# Side-chain requirements of an antibody Fv directed at a DUF370 protein

The target was a DUF370 domain-containing protein from Thermotogales: MSEAVARINENVYIVRDRVIAVIPITSTVSRRIRASSQLGGKMVNLSYGKECKSIVFMDSGHSLLLAEPALEVRKKIWG

The starting binder was an antibody Fv: VH: QVQLVQSGAEVKKPGASVKVSCKASGYKFRVFIMHWVRQAPGQGLEWMGYIYPLRDVTKYNEKFRGKATMTSDTSASTAYMELSSLRSDDTAVYYCARSLIVLFAMDYWGQGTTVTVSS VL: DIVMTQSPSTLSASVGDRVTITCKASQDIDEDLAWYQQKPGKAPKLLISDASRLQSGVPSRFSGSGSGTEFTLTISSLQPDDFATYFCQQDYDLPLTFGQGTKLEIK

A model of the two together, with the target as the first chain:
């Protein structure tokens, strides 16, 4: 694993320096994701059929939905 | 470090306009919402609207439609709010504050800009 | 517009006290509520989002709870730094709206 890339799971690798925020999916976040007009097709579901537990915001404007809890993802990205 | 630095205090006469700036640093300006919130002397907080710089989309509280104009300059990482046709009841501290696009809890705030409208 | 009503308007307490501030929404807002602290002459500071999620760097003596229409902010043991005004804010629908504030004063 390079220092520039975090392995979240066997299918998901994230460039550390491009992450702007990692938050848990709450009822508030779920409501706003479903209303997603401002996401403009920049939402990527990377849960591979599992329940989404976190969302990662990228500096490109993309939002990545992940099956891992936010705390775990933050640890893998920022140690 | 995330910082929002606003322009300095303004004293204006009724009928004038004022443009408040909010310069962001320490984060990717274009992918966060910038809100504007006012606080009249001795009063609570009142949401005025937001701009999303990535899409150049604005949303206004209807109370301030026609009074406030919100813009941004992504190359300068700066948001602006212009107030037109100032009246004495526009006297307040005006804050900029950022949030994510899916969660409008405002995690960083500017220091505030006092606008005083008096004859 | 969703009306947010705080109680009490003013609360007098001593260092070491446990205090609770209440915020009521005029409609069901799920857990879509934030709490802010504001000291005189300063910008508000975010304490809690999603009714109960403590922001990074906020002391653990602060906690939030509630859902639907009734929410509480609790400070388990007041410190001198906690005397301030507290605002709730709903994050359910536009326009965003704040409670009128609760001033926490030293007794």
């Amino acid at each position: 694993m390079s220092e520039a890339v975090a392995r979240i799971n066997e299918n998901v690798y994230i460039v550390r320096d491009r992450v702007i925020a990692v938050i848990p999916i709450t009822s508030t976040v779920s409501r706003r994701i479903r209303a997603s007009s401002q996401l403009g097709g920049k939402m990527v579901n990377l849960s591979y059929g599992k329940e989404c537990k976190s969302i990662v915001f990228m500096d490109s404007g993309h939002s990545l939905l992940l099956a891992e809890p936010a705390l775990e993802v933050r640890k893998k990205i920022w140690g | 470090q995330v910082q929002l630095v606003q322009s300095g205090a303004e004293v204006k006469k009724p009928g004038a306009s004022v443009k408040v700036s909010c310069k962001a640093s320490g984060y990717k300006f274009r992918v966060f919402i910038m809100h504007w919130v006012r606080q009249a002397p001795g009063q609570g907080l009142e949401w005025m609207g937001y701009i999303y710089p990535l899409r150049d989309v604005t949303k206004y509280n209807e109370k301030f439609r026609g009074k406030a104009t919100m813009t941004s300059d992504t190359s300068a990482s700066t948001a602006y709010m212009e107030l037109s046709s100032l009246r004495s009841d526009d006297t307040a501290v005006y804050y900029c504050a950022r949030s994510l696009i899916v969660l409008f809890a405002m995690d960083y705030w500017g220091q505030g800009t006092t606008v005083t409208v008096s004859s | 517009d969703i009306v947010m009503t705080q109680s009490p308007s003013t609360l007098s307490a001593s260092v070491g006290d446990r205090v609770t501030i209440t915020c009521k929404a005029s409609q069901d807002i799920d857990e879509d509520l934030a709490w802010y602290q504001q000291k005189p002459g300063k910008a508000p500071k975010l304490l809690i989002s999603d009714a109960s999620r403590l922001q990074s760097g906020v002391p653990s003596r602060f906690s939030g709870s509630g859902s639907g229409t009734e929410f509480t902010l609790t400070i388990s043991s007041l410190q001198p730094d906690d005397f301030a005004t507290y605002f709730c804010q709903q994050d359910y629908d536009l326009p965003l709206t704040f409670g009128q504030g609760t001033k926490l004063e030293i007794k």

Residues were numbered sequentially along each chain. All structures and all effects on binding came from computational prediction, and none was measured.

The site combined target strand residues, including Ile20, Ala21, Ile23 and Phe57, with helical residues, among them polar Ser27 and Thr28, basic Arg31 and Arg32, and nonpolar Val29, Ile33 and Leu39. Loops contributed Gly40 and Asp59. Each candidate was made from the current lead, the best design up to that point, and compared with it.

## The heavy-chain loops and the polar contacts

The first candidate changed heavy-chain phenylalanine 104, which lay against target Arg32, to aspartate. The prediction was a far worse binder, with no reliable placement on the target. Although aspartate could in principle pair with arginine, a broad ring against the arginine side chain was apparently more useful here.

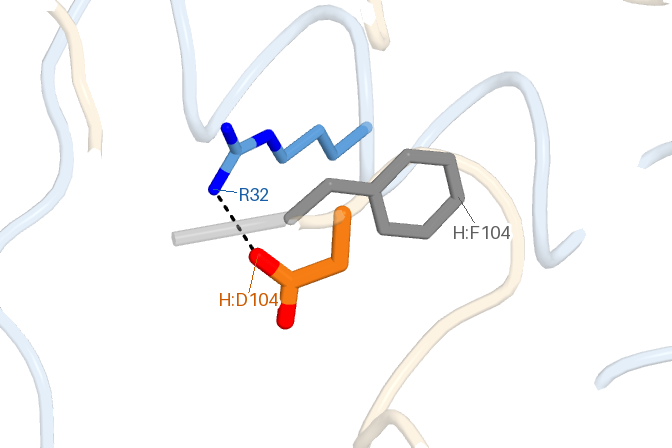
Heavy-chain phenylalanine 104 to aspartate beside target Arg32, with the old side chain in gray, the new one in orange and the target in blue. Each close-up shows one of several predicted models, with close polar atoms joined by dashes; the text follows the consensus of the predictions, so the two can differ.

The second candidate combined heavy-chain lysine 28 to arginine, heavy-chain arginine 55 to glutamate and light-chain aspartate 30 to glutamate. Lys28 had rested on target Ile20 and Asp59, Arg55 had hydrogen-bonded to the backbone of target Gly40, and Asp30 had grazed target Ser27. Together the mutations made predicted binding stronger, and this became the current lead.

Arg28 formed a salt bridge with target Asp59, despite approaching target Arg18. Glu55 paired with target Lys42 and touched Gln38, while Glu30 hydrogen-bonded to Ser27 as light-chain Glu31 lost its own bond there. Better charge pairing may have helped, but no single mutation could be credited.

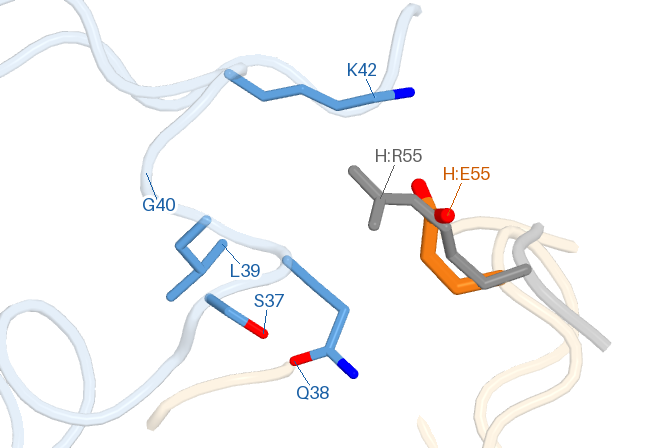
Heavy-chain arginine 55 to glutamate, with target Gln38, Gly40 and Lys42.

## CDR-H3 against the strands and helix

Heavy-chain leucine 100, in contact with target Ala21 and Ile23, was next mutated to aspartate. The mutation was computed to be strongly affinity-reducing, and no dependable complex emerged. These nonpolar strand residues probably offered a carboxylate nothing to replace the water it would shed.

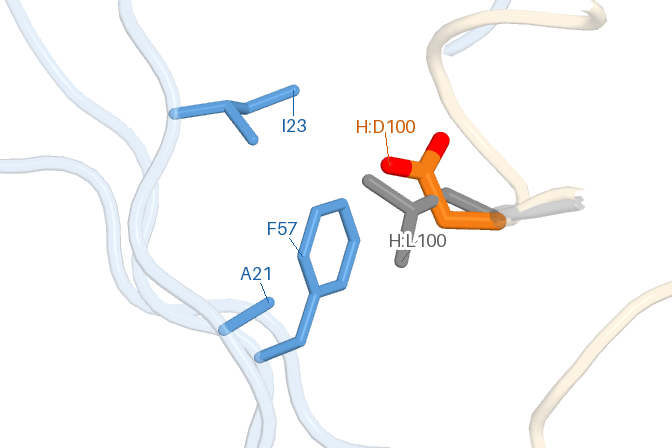
Heavy-chain leucine 100 to aspartate, overlaid on the lead's pose with target Ala21, Ile23 and Phe57.

Another candidate changed heavy-chain valine 102 to aspartate. The valine had nestled against target Val29, Arg32 and Phe57, its backbone hydrogen-bonded to Arg32. With aspartate introduced, predicted affinity fell sharply. The binding geometry became uncertain, plausibly because a neighboring arginine could not offset the cost of burying charge among hydrophobic residues.

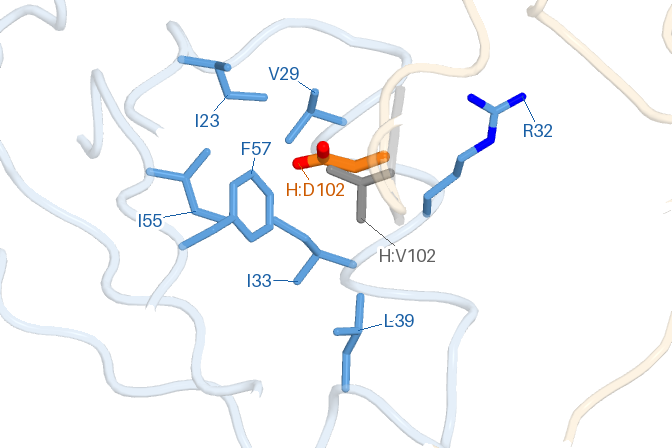
Heavy-chain valine 102 to aspartate, overlaid on the lead's pose with target Val29, Arg32, Ile33 and Phe57.

## CDR-H1 and CDR-L3

Heavy-chain valine 31 to isoleucine was paired with light-chain tyrosine 92 to histidine. Val31 had touched target Ile20, and Tyr92 had both leaned on target Arg31 and bonded to it through its own backbone. Upon these mutations, the complex was predicted to form more readily, and both were carried forward.

Ile31 now touched target Gly61, and His92 kept only the backbone bond. Heavy-chain Glu55 gained hydrogen bonds to target Ser36 and the Ser37 backbone, while heavy-chain Arg28 lost both its salt bridge and its proximity to target Arg18. This mixed exchange did not clearly explain the gain.

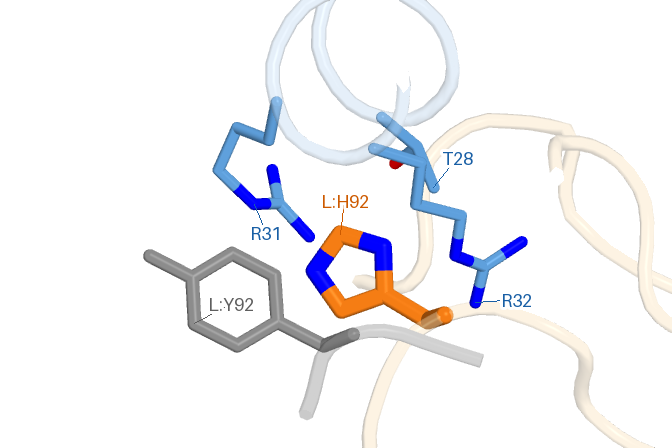
Light-chain tyrosine 92 to histidine, with target Thr28, Arg31 and Arg32.

## The surface around target Val29 and Phe57

The next candidate carried heavy-chain valine 102 to leucine and heavy-chain leucine 103 to lysine. Val102 had contacted target Val29, Arg32 and Phe57, whereas Leu103 had only brushed target Ile23 and Arg32. The result was a better predicted binder, which became the current lead.

Leu102 preserved the valine's contacts and also reached target Ile33, and Lys103 lay against Val29. Elsewhere, heavy-chain Ile31 gained contact with target Ile20 and Asp59 and light-chain Glu30 bonded to target Thr28, although heavy-chain Glu55 lost its new hydrogen bonds and Leu100 left target Ile23. The longer leucine may have filled the hydrophobic patch more completely, but its effect was not separated from the lysine's.

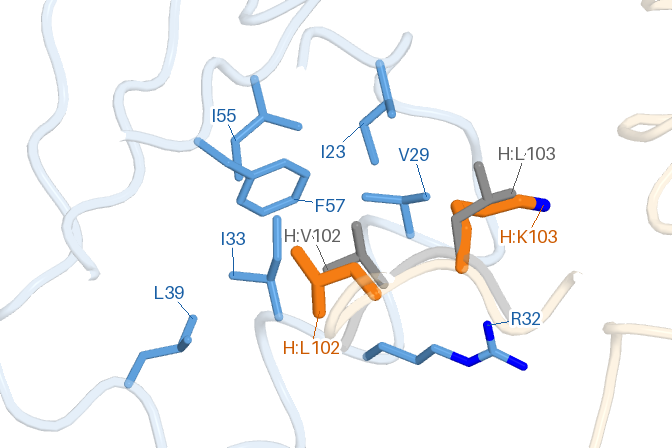
Heavy-chain valine 102 to leucine and leucine 103 to lysine, with target Ile23, Val29, Arg32, Ile33 and Phe57.

Heavy-chain phenylalanine 32 to isoleucine was then combined with heavy-chain lysine 103 to tyrosine, replacing residues that touched target Ile20 and Val29, respectively. The pair made modelled binding much weaker. Tyr103 settled against target Ile23, and Ile32 found no consistent partner. The smaller isoleucine may have been unable to reach Ile20, though the lost Val29 contact could also have mattered.

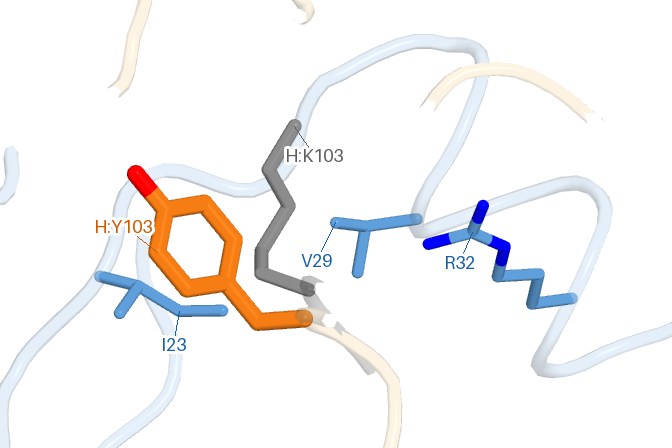
Heavy-chain lysine 103 to tyrosine, with target Ile23, Val29 and Arg32.

A further candidate joined heavy-chain leucine 100 to phenylalanine with heavy-chain leucine 102 to arginine. Leu100 had contacted target Ala21 and Phe57, and Leu102 target Val29, Arg32, Ile33 and Phe57. The combination was predicted to be strongly affinity-reducing. Phe100 kept the same partners, but Arg102 exchanged Phe57 for target Leu39, and heavy-chain Ile31 lost target Ile20. Charge in the hydrophobic patch was a likely cause, leaving the phenylalanine's own effect unresolved.

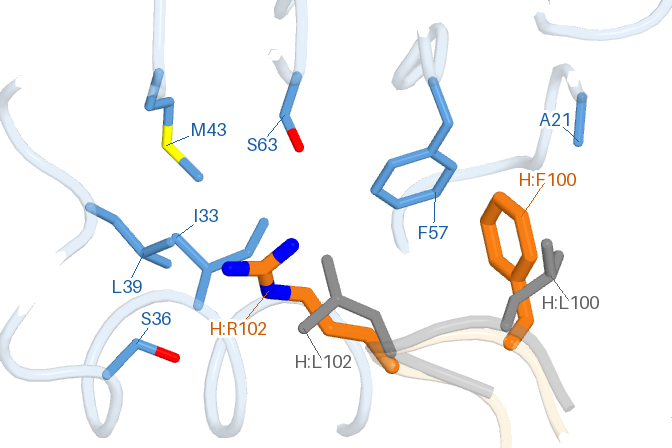
Heavy-chain leucine 102 to arginine and leucine 100 to phenylalanine, with target Ala21, Ile33, Leu39 and Phe57.

## The light-chain aspartates and neighboring heavy-chain loops

Heavy-chain leucine 100 to asparagine was tested with light-chain aspartate 91 to asparagine. Leu100 had rested on target Ala21 and Phe57, while Asp91 had held target Arg32 through a salt bridge and a backbone hydrogen bond. With both amides introduced, computed affinity fell steeply, and the Fv could not be placed with confidence. Either added polarity at a nonpolar contact or removal of the arginine's countercharge could have been responsible.

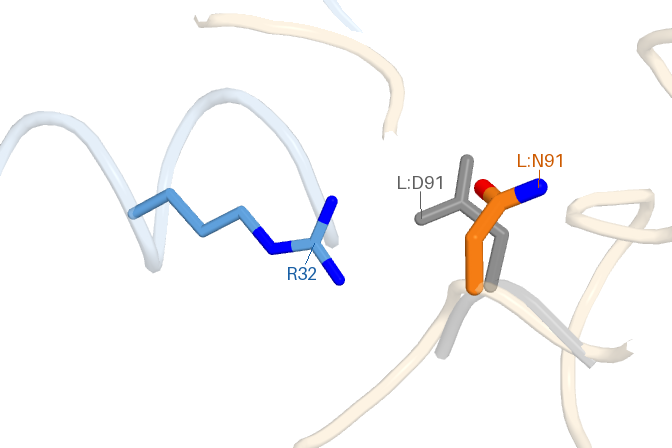
Light-chain aspartate 91 to asparagine, overlaid on the lead's pose with target Arg32.

Light-chain aspartate 32 to tyrosine came together with light-chain aspartate 91 to serine. Asp32 had touched and hydrogen-bonded to target Thr28, and Asp91 had paired with target Arg32. Upon this double mutation, the complex was expected to form far less readily, and no trustworthy arrangement was found. Removing two carboxylates probably spoiled the match to this basic helix, and tyrosine's bulk may have added crowding.

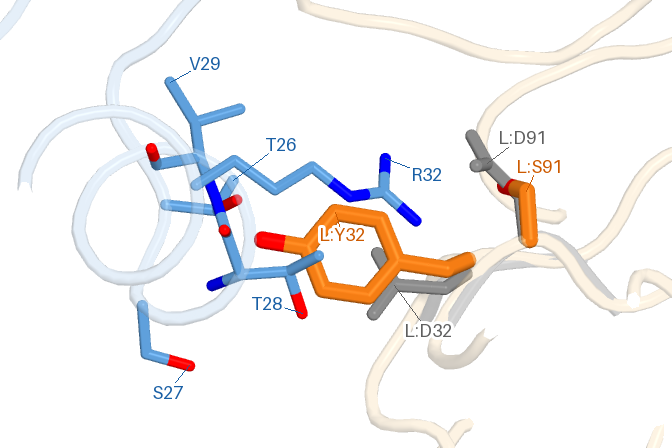
Light-chain aspartate 32 to tyrosine and aspartate 91 to serine, overlaid on the lead's pose with target Ser27, Thr28 and Arg32.

Heavy-chain glutamate 55 to histidine accompanied light-chain aspartate 91 to phenylalanine. Glu55 had lain against target Gln38, with Asp91 again bridging to target Arg32. The prediction was a much worse binder. His55 hydrogen-bonded to the backbones of target Leu39 and Gly40, but Phe91 only skimmed Thr28 and Arg32. Heavy-chain Lys103 also lost target Val29, and light-chain Glu30 its Thr28 bond. The new bonds apparently could not compensate for these losses and the missing salt bridge.

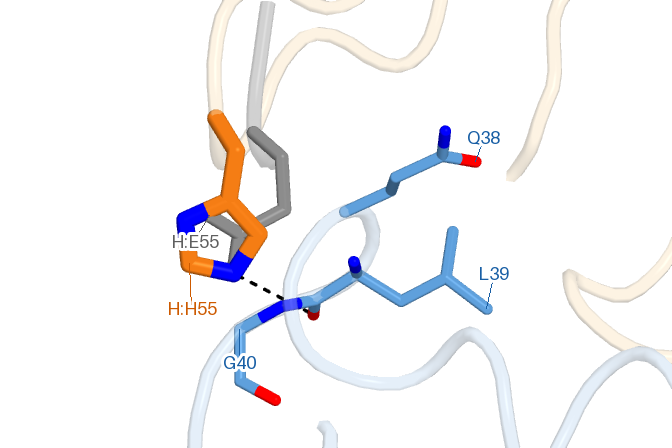
Heavy-chain glutamate 55 to histidine, with target Gln38, Leu39 and Gly40.

## The aliphatic contacts of CDR-H1 and CDR-H3

Heavy-chain isoleucine 31 to valine restored the starting residue at a position then touching target Ile20, Asp59 and Gly61. The reversion made predicted binding stronger and entered the current lead. Val31 retained Ile20 and Gly61, while heavy-chain Arg28 gained contact with Asp59, perhaps because the smaller neighbor left it room. Isoleucine's earlier presence in an improved candidate had thus been no proof of its own value, although the surrounding sequence had since changed.

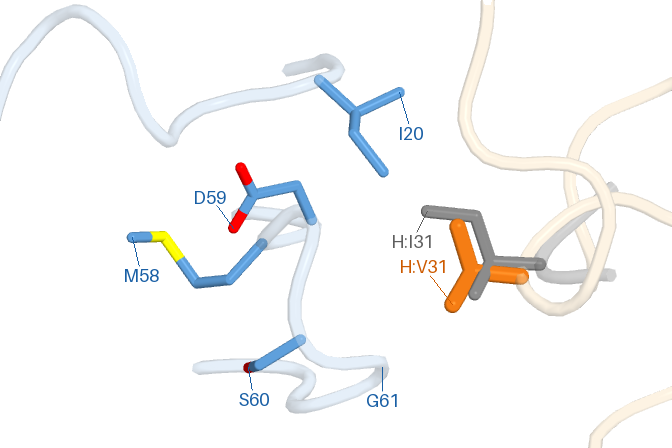
Heavy-chain isoleucine 31 to valine, with target Ile20, Asp59 and Gly61.

Heavy-chain leucine 102 to arginine was then examined alone, replacing the side chain that met target Val29, Arg32, Ile33 and Phe57. It was modelled as strongly affinity-reducing. Arg102 kept the backbone bond and touched Ile33 and Phe57, but no longer packed against Val29 or Arg32. Together with the aspartate result, this suggested that the patch tolerated neither sign of charge.

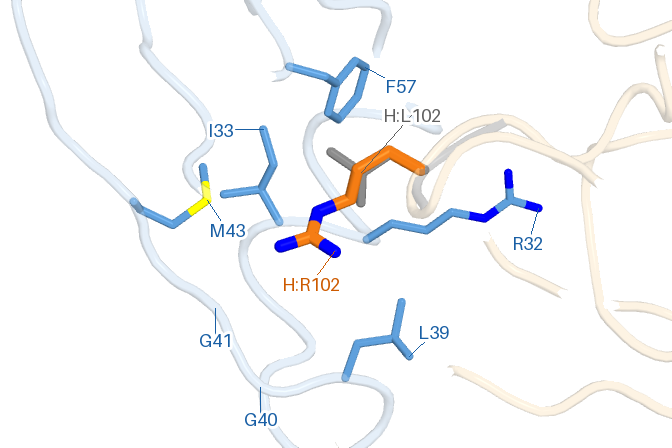
Heavy-chain leucine 102 to arginine, with target Arg32, Ile33, Leu39 and Phe57.

## The contacts at target Leu39 and Thr28

Heavy-chain tyrosine 52 to tryptophan was combined with light-chain histidine 92 to leucine. Tyr52 had rested on target Leu39, and His92 had hydrogen-bonded to target Thr28 and, through its backbone, to Arg31. With these mutations introduced, predicted affinity dropped greatly, leaving no well-defined complex. The larger ring may have fitted poorly, or leucine's inability to form side-chain hydrogen bonds may have been costly.

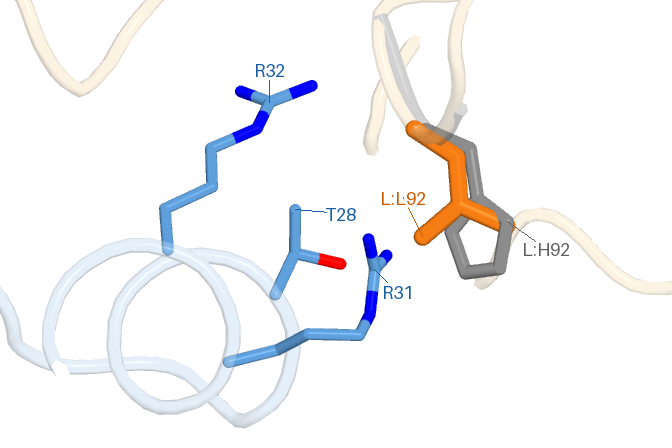
Light-chain histidine 92 to leucine, overlaid on the lead's pose with target Thr28, Arg31 and Arg32.

Light-chain aspartate 32 to leucine replaced a residue that both touched and hydrogen-bonded to target Thr28. Upon this mutation, the complex was predicted to form much less readily. Leu32 still touched Thr28, but the hydrogen bond disappeared, as did that from light-chain His92, and heavy-chain Lys103 shifted from target Val29 to Ile23. Because leucine roughly resembles aspartate in shape, the result suggested that Thr28 needed a polar partner.

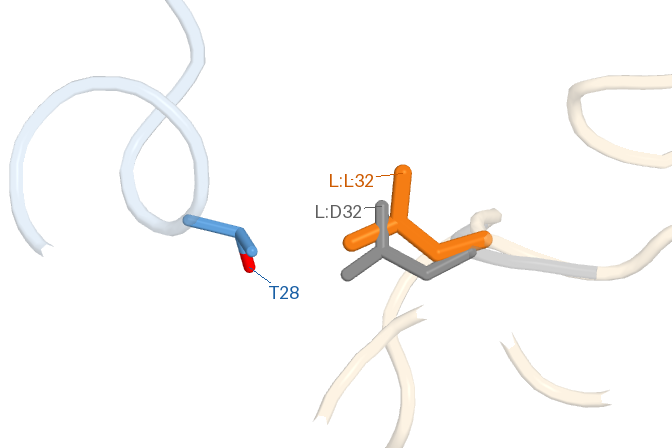
Light-chain aspartate 32 to leucine, with target Thr28.

## The interface as a whole

The best design was the lead established by heavy-chain isoleucine 31 to valine: VH: QVQLVQSGAEVKKPGASVKVSCKASGYRFRVFIMHWVRQAPGQGLEWMGYIYPLEDVTKYNEKFRGKATMTSDTSASTAYMELSSLRSDDTAVYYCARSLILKFAMDYWGQGTTVTVSS VL: DIVMTQSPSTLSASVGDRVTITCKASQDIEEDLAWYQQKPGKAPKLLISDASRLQSGVPSRFSGSGSGTEFTLTISSLQPDDFATYFCQQDHDLPLTFGQGTKLEIK

It differed from the start by heavy-chain Arg28, Glu55, Leu102 and Lys103 and light-chain Glu30 and His92. Its interface was modelled with confidence, and its predicted binding was far better than that of the starting Fv.

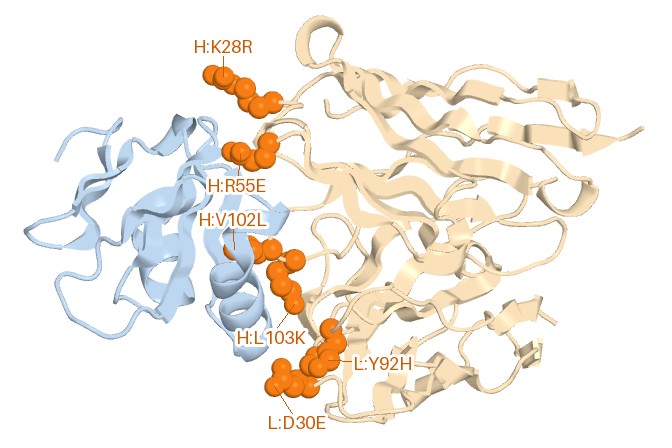
The whole final complex, with the target in pale blue, the binder in pale orange and the side chains that differ from the start as orange spheres.

The predictions favored a hydrophobic CDR-H3 center: a nonpolar residue at heavy-chain 100 over target Ala21 and Phe57, an aliphatic residue such as leucine at 102 among Val29, Ile33 and Phe57, and phenylalanine at 104 against Arg32. Near target Ile20, valine was preferred to isoleucine at heavy-chain 31. On the light chain, they favored polar partners for the helix, with Asp32 bonding to target Thr28 and Asp91 pairing with target Arg32. Support for Asp91, like that for heavy-chain Phe32 and Tyr52 and for each retained mutation, came only from combined changes.

The predictions disfavored aspartate at heavy-chain 100 or 104, either charge at heavy-chain 102, and every candidate that gave up light-chain Asp32 or Asp91.